The target is an SDR family oxidoreductase from Nocardiopsis kunsanensis.

Target sequence: MHDELQVLGLRVADFFAQLAPTLAAELSPKGITVNVVNPGPVPTGYMSEDDIAQVTPEFALGRMASTDDPACLVAWLTTDEASWVTGQVISADGGFSV

Starting minibinder: MRLVRSETPDGGLLIEIINDATGRVVARLVLEDDRTARVEFNPDGDDLPPFWVVPSRDERFPLTEDQLEEIAEIIMDRLEAL

Backbone model:
């Protein structure tokens, strides 16, 4: 089994940390903001009850995510209110990555 | 690496970044119905989390097909620079 990004020697987090500001800088003259959202683990029907129980304590906010949790941020990023936010990698993951 | 433009089954725009040496897809960019983009890295691989590229569509312009291709070119250039 082959992970193409591993073949290229990429560390995924480092790549996105560089990608977001690069895209933002290139596209801002056209009036386009660019952000990257990391949703963390979200139960999509592939997680068993045991998997959910093992993962839930890892959320600093104390509950398992729903699909709405990261989706709310994505929706907000497309509004006028978010027009000053660009070049960011945002973990909308309930504190899973901290 | 090279870019390959194609269509989703629904007729939407899809761009893939292909590793010439392996023939495998490094990234797949999809233009969504609301003119935003979804970027999937290593879409045929095991474990990469989905990441959303979220362009602003407000009083400026919805993302065009040419702009999606430009985004793909920037991503490809960054991958090759590593």
């Amino acid at each position: 089994m082959h992970d193409e990004l591993q073949v290229l020697g990429l560390r995924v987090a480092d790549f996105f940390a560089q990608l977001a500001p690069t895209l933002a800088a290139e596209l801002s003259p056209k009036g386009i903001t660019v952000n990257v959202v990391n949703p963390g683990p979200v139960p999509t029907g592939y997680m068993s009850e045991d998997d959910i129980a093992q993962v839930t304590p890892e959320f600093a906010l104390g509950r398992m995510a729903s699909t709405d949790d990261p989706a709310c941020l994505v929706a907000w990023l497309t509004t006028d209110e978010a027009s000053w936010v660009t070049g960011q990698v945002i973990s909308a993951d309930g504190g899973f990555s901290v | 690496m090279r870019l390959v433009r194609s269509e989703t089954p629904d007729g939407g725009l899809l761009i893939e970044i292909i590793n010439d040496a392996t023939g495998r897809v490094v990234a797949r960019l999809v233009l969504e119905d609301d003119r935003t983009a979804r970027v999937e890295f290593n879409p045929d691989g095991d474990d990469l989390p989905p990441f959303w590229v979220v362009p602003s569509r407000d009083e400026r312009f919805p993302l065009t097909e040419d702009q999606l291709e430009e985004i793909a070119e920037i991503i490809m250039d960054r991958l090759e620079a590593l």

All structures and outcomes described here are computed predictions, and none has been measured.

## Variant 1: W52->L

The binder's W52, in strand 5, pairs its backbone with target V37 and rests on V74. Leucine is predicted to stabilize the complex greatly and is carried forward. L52 meets target L19 and V36, and the strand pairing slips by one residue, with binder V53 now opposite target N35. The smaller side chain probably fits a hydrophobic site that suits tryptophan poorly.

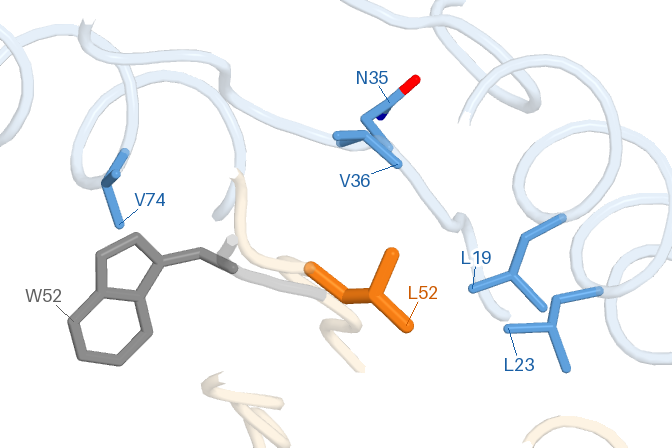
W52->L near target L19, V36 and V74, with the old side chain gray, the new one orange and target residues blue. In every panel, a dashed line is a polar contact in that particular model; the text counts only contacts that most of the models share.

## Variant 2: L63->Y

The binder's loop residue L63 lies against target I32. Tyrosine is predicted to destabilize the complex. It still touches I32, while binder D46 loses a hydrogen bond to target T44; the contacts offer no clear cause.

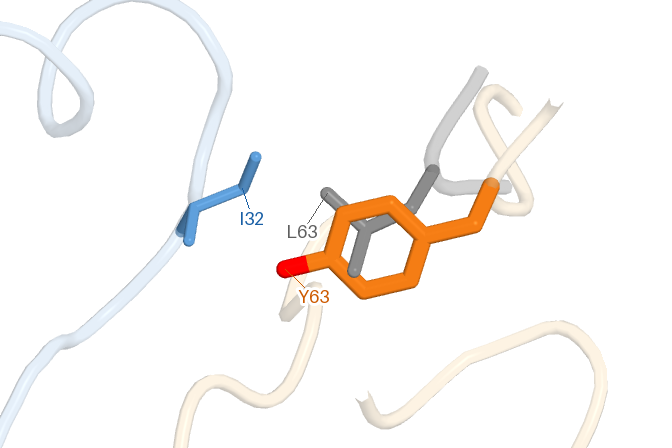
L63->Y beside target I32.

## Variant 3: V53->R

Binder V53 pairs with the backbone of target N35 and contacts V74. A large predicted destabilization follows, and the running best stands. No reliable binding arrangement emerges, plausibly because this hydrophobic site cannot accommodate a long, charged side chain.

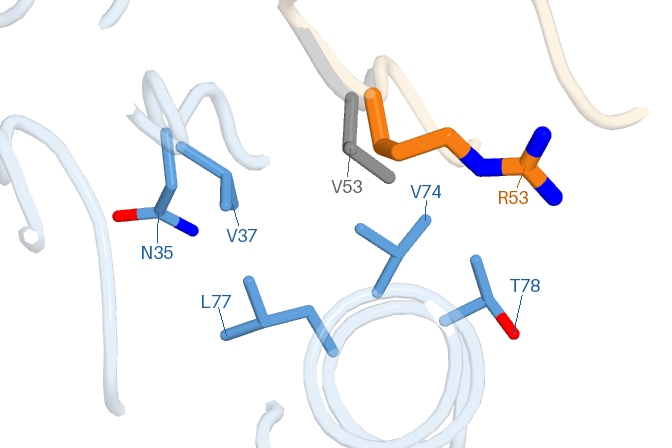
V53->R near target N35, V74 and L77.

## Variant 4: R78->G

In the binder's helix, R78 leans on target F15 and hydrogen-bonds to Q18. The mutation is predicted to destabilize the complex. Glycine only grazes F15, so lost packing is a likely cause, perhaps along with a less stable helix.

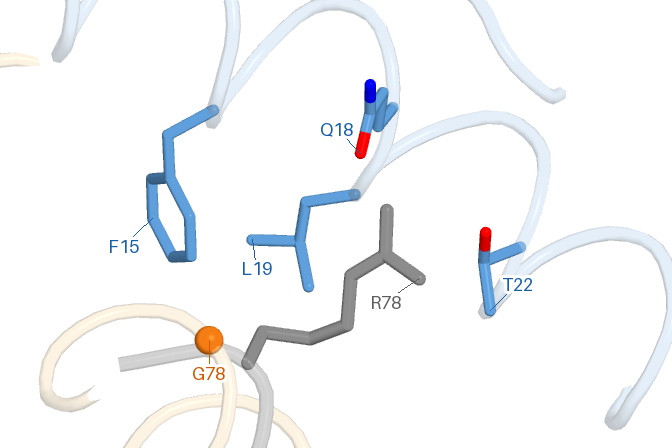
R78->G facing target F15 and Q18.

## Variant 5: I71->L

I71, on the same binder helix, touches target L23 and L27. With leucine, the predicted complex is less stable. L71 reaches L23 but no longer L27, suggesting that shape matters here as well as hydrophobicity.

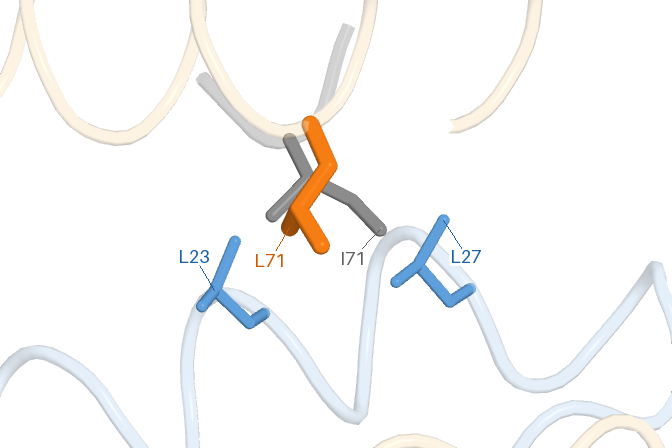
I71->L beside target L23 and L27.

## Variant 6: L48->R + S56->K

Binder L48 sits in a loop against target P39 and V42, while S56 in strand 5 skims target I32. Together the mutations are predicted to stabilize the complex, giving a new running best. R48 makes only light contacts, K56 lies along I32, and binder V53 gains target L77. Better packing along the strand may explain the gain, though neither mutation is tested alone.

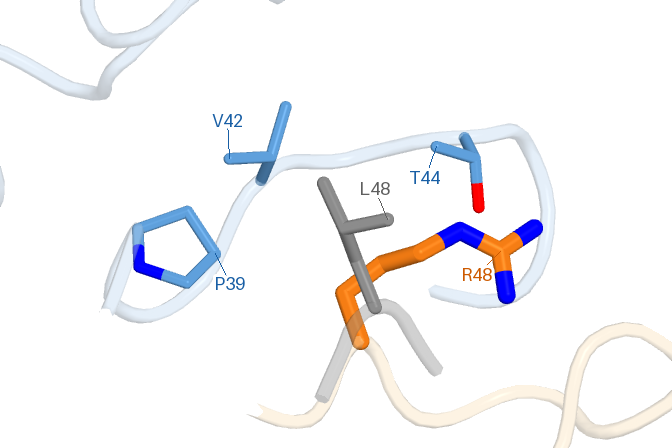
L48->R near target P39, V42 and T44.

## Variant 7: T36->V + P55->F

Binder T36, in strand 4, brushes target T78; P55 rests on T78 and pairs with the backbone of target T33. This variant is also predicted to stabilize the complex, and both mutations are kept. V36 now packs against T78, and F55 covers T78 and T79. Binder R35 gains a salt bridge to target D80, and R48 a hydrogen bond to target T44. Added nonpolar contact probably helps, but the credit cannot be divided.

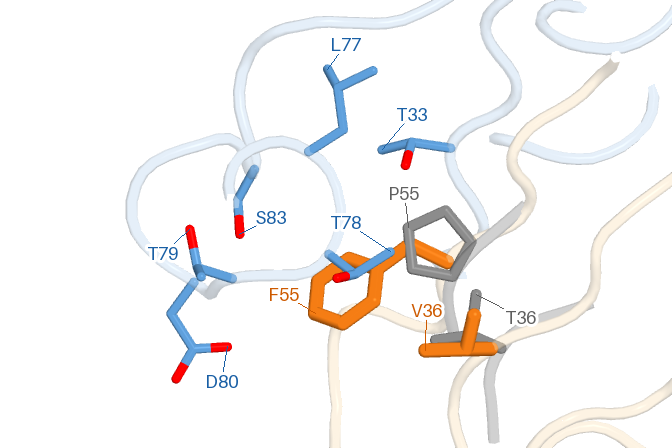
P55->F and T36->V near target T33, T78 and T79.

## Variant 8: V54->R

Binder V54 sits against target V34. Arginine is predicted to destabilize the complex severely. The binder shifts, and R54 pairs with target N35 and touches V74, as position 54 did at the start. The later strand alignment seems to depend on a compact side chain here.

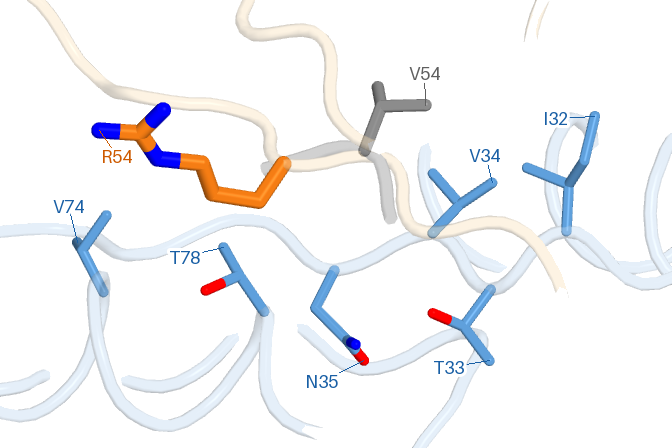
V54->R near target V34, N35 and V74.

## Variant 9: P50->K + V54->I

The binder's loop residue P50 contacts target F16 and N38, and V54 contacts target V34. The prediction is a far less stable complex. K50 merely grazes target P39, while I54 takes up the old pairing with N35. Losing the proline's packing, enlarging position 54, or both could be responsible.

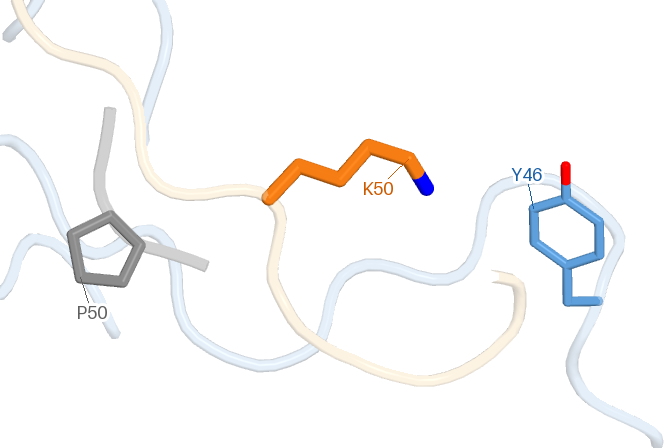
P50->K near target Y46, with the old binder overlaid on the new pose.

## Variant 10: D47->G

The binder's loop residue D47 lies near a like charge, target D3. Predicted stability is essentially unchanged, so the mutation is not kept. G47 has no lasting target contact, and the repulsion it removes was probably minor.

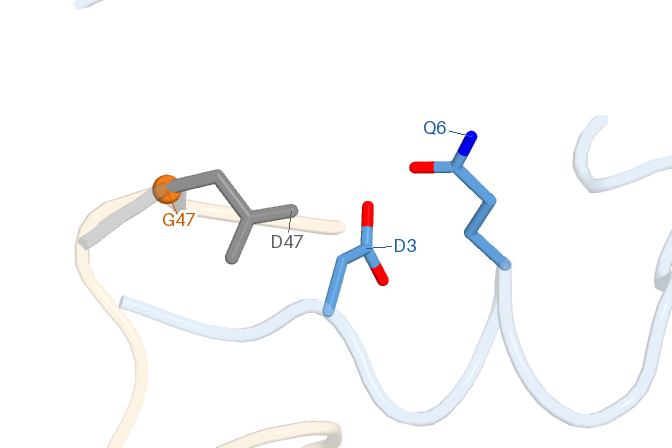
D47->G near target D3 and Q6.

## Variant 11: D58->T

D58, in the loop after the binder's strand 5, lightly touches target G31. Threonine is predicted to destabilize the complex sharply. Its own contact is just as light, although binder K56 loses G31 and R48 loses target T44. Local contacts do not explain so large an effect; aspartate may help shape the loop.

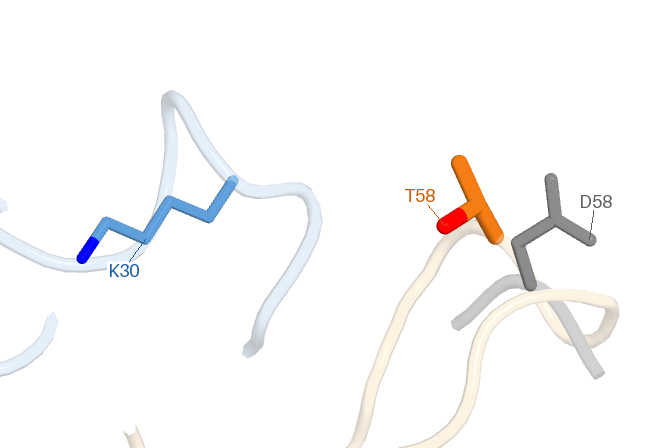
D58->T near target K30.

## Variant 12: F61->E + L79->M

The binder's loop residue F61 has no persistent target contact, and L79 in its helix touches target F15. The pair leaves predicted stability about level and is not adopted. E61 stays clear of the target, while M79 retains F15, as might be expected of another flexible hydrophobic residue.

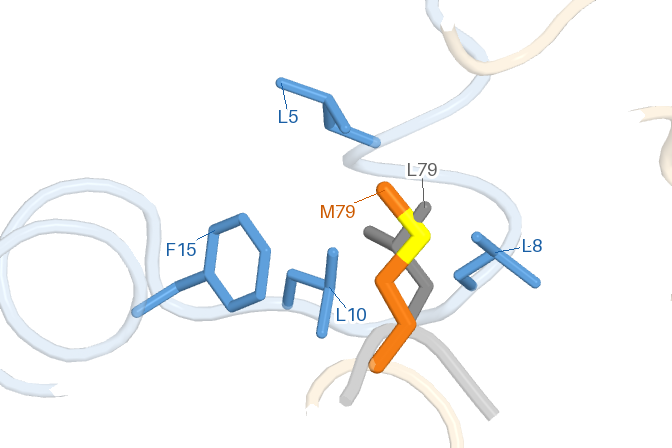
L79->M near target L10 and F15.

## Variant 13: T22->E + I71->E

Binder T22, in a loop, no longer makes regular contact with the target; I71 rests on target L27. These mutations are predicted to destabilize the complex greatly. E22 remains out of contact, and E71 scarcely reaches L27. A carboxylate facing leucines is the likelier cause, though it is not isolated.

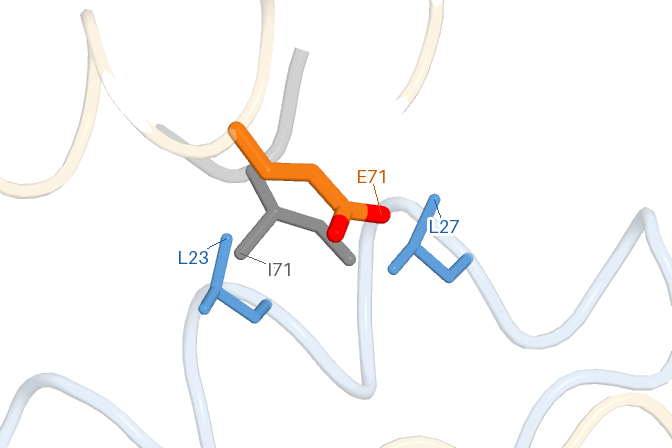
I71->E beside target L23 and L27.

## Variant 14: E70->D

E70, on the binder's helix, forms a salt bridge with target K30 but lies near the like charge of target E26. Shortening it makes no appreciable difference to predicted stability, and E70 stays. D70 keeps the bridge without the close approach to E26, so either acid seems to serve.

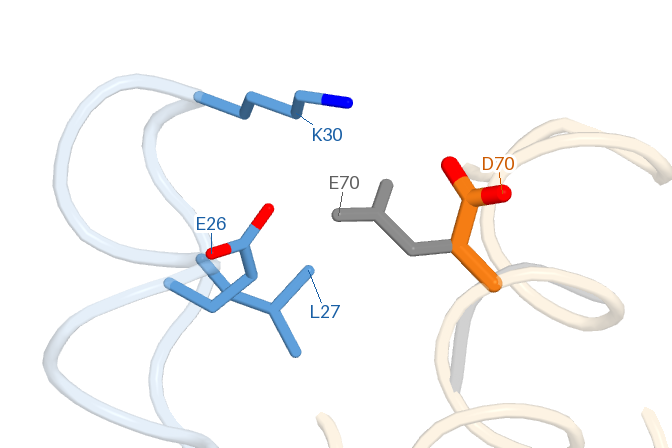
E70->D near target E26 and K30.

## Variant 15: R35->E

The binder's loop residue R35 forms a salt bridge with target D80. Reversing its charge brings a large predicted destabilization. E35 makes no stable contact, and binder F55 loses target T79. Attraction to D80 has probably turned into repulsion.

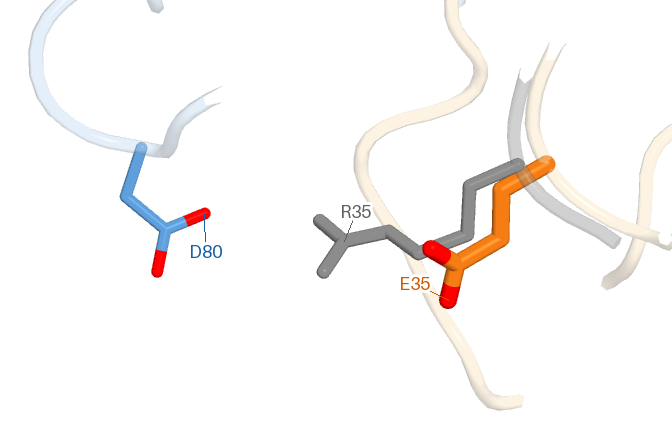
R35->E near target D80.

## Variant 16: L52->Q + E70->S

Binder L52 nestles against target L19 and V36, and E70 bridges to target K30. The complex is predicted to be much less stable. The binder shifts, Q52 pairs with target V37 as tryptophan did, and S70 loses the salt bridge. A polar residue probably cannot hold the leucine's site, though both mutations may contribute.

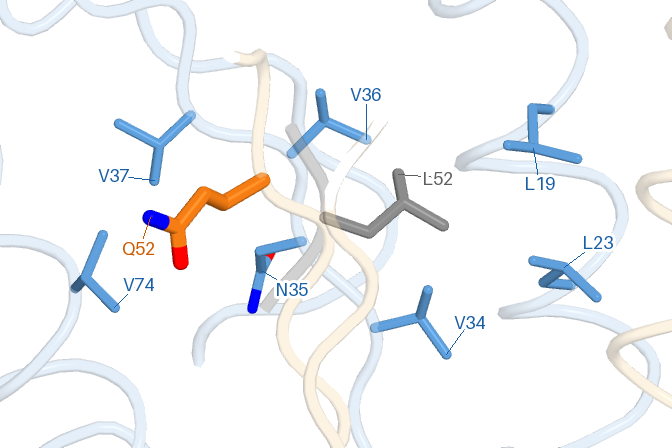
L52->Q near target L19, V36 and V37.

## Variant 17: T22->I + R78->E

Binder T22 stands clear of the target, while R78 lies on target F15. Predicted stability hardly moves, and the running best is retained. I22 reaches target L8; E78 touches target F15 and L19 and hydrogen-bonds to Q18. Given the glycine result, position 78 seems to need a substantial side chain more than a particular charge, although I22 could mask a cost.

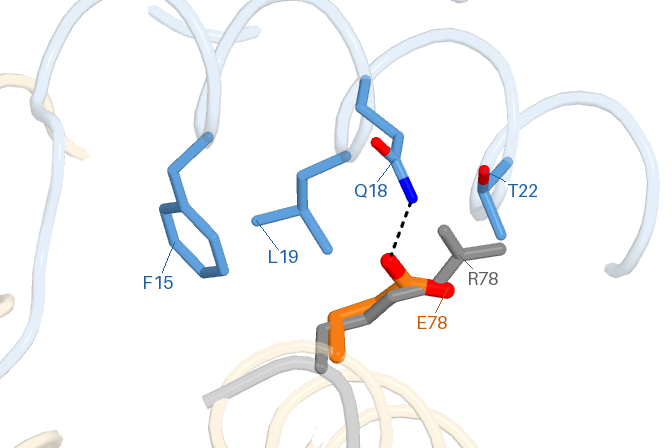
R78->E facing target F15, Q18 and L19.

## The resulting design

The best design overall is variant 7, which carries T36->V + L48->R + W52->L + P55->F + S56->K. It is predicted to form a far more stable complex than the starting design.

Final sequence: MRLVRSETPDGGLLIEIINDATGRVVARLVLEDDRVARVEFNPDGDDRPPFLVVFKRDERFPLTEDQLEEIAEIIMDRLEAL

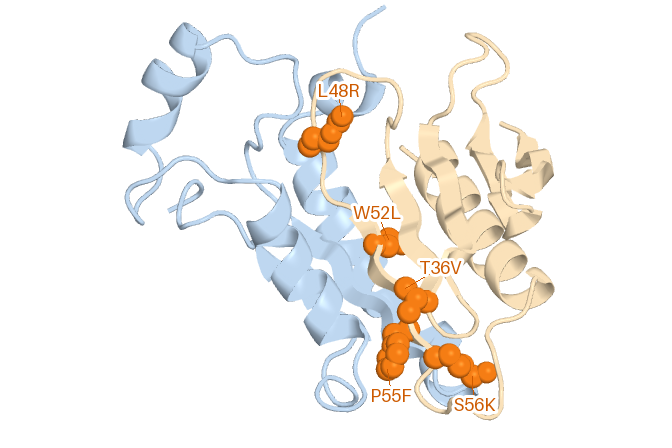
The final complex, with the target pale blue, the binder pale orange and side chains that differ from the start as orange spheres.

## What the target favors

The predictions favor a binder strand paired along the target's edge, with binder F51, V53 and F55 opposite target V37, N35 and T33. Modest hydrophobic side chains suit its middle: binder L52 against target L19 and V36, V53 against V74 and L77, and V54 against V34. Binder V36 with F55 is favored over target T78 and T79, as is the combination of R48 and K56.

On the binder's helix, the predictions favor isoleucine at 71 for target L27, and side chains long enough to reach target F15 at 78 and 79. At the margins, they favor a positive charge at binder 35 for target D80, and accept either acid at 70 for target K30.

The changes to avoid, by these predictions, are bulk or charge at binder positions 52 to 54, glycine at 78, tyrosine at 63, threonine at 58 and an acid at 35. Polar replacements for binder P50, L52 and I71 also look unfavorable, though each is seen only alongside another mutation.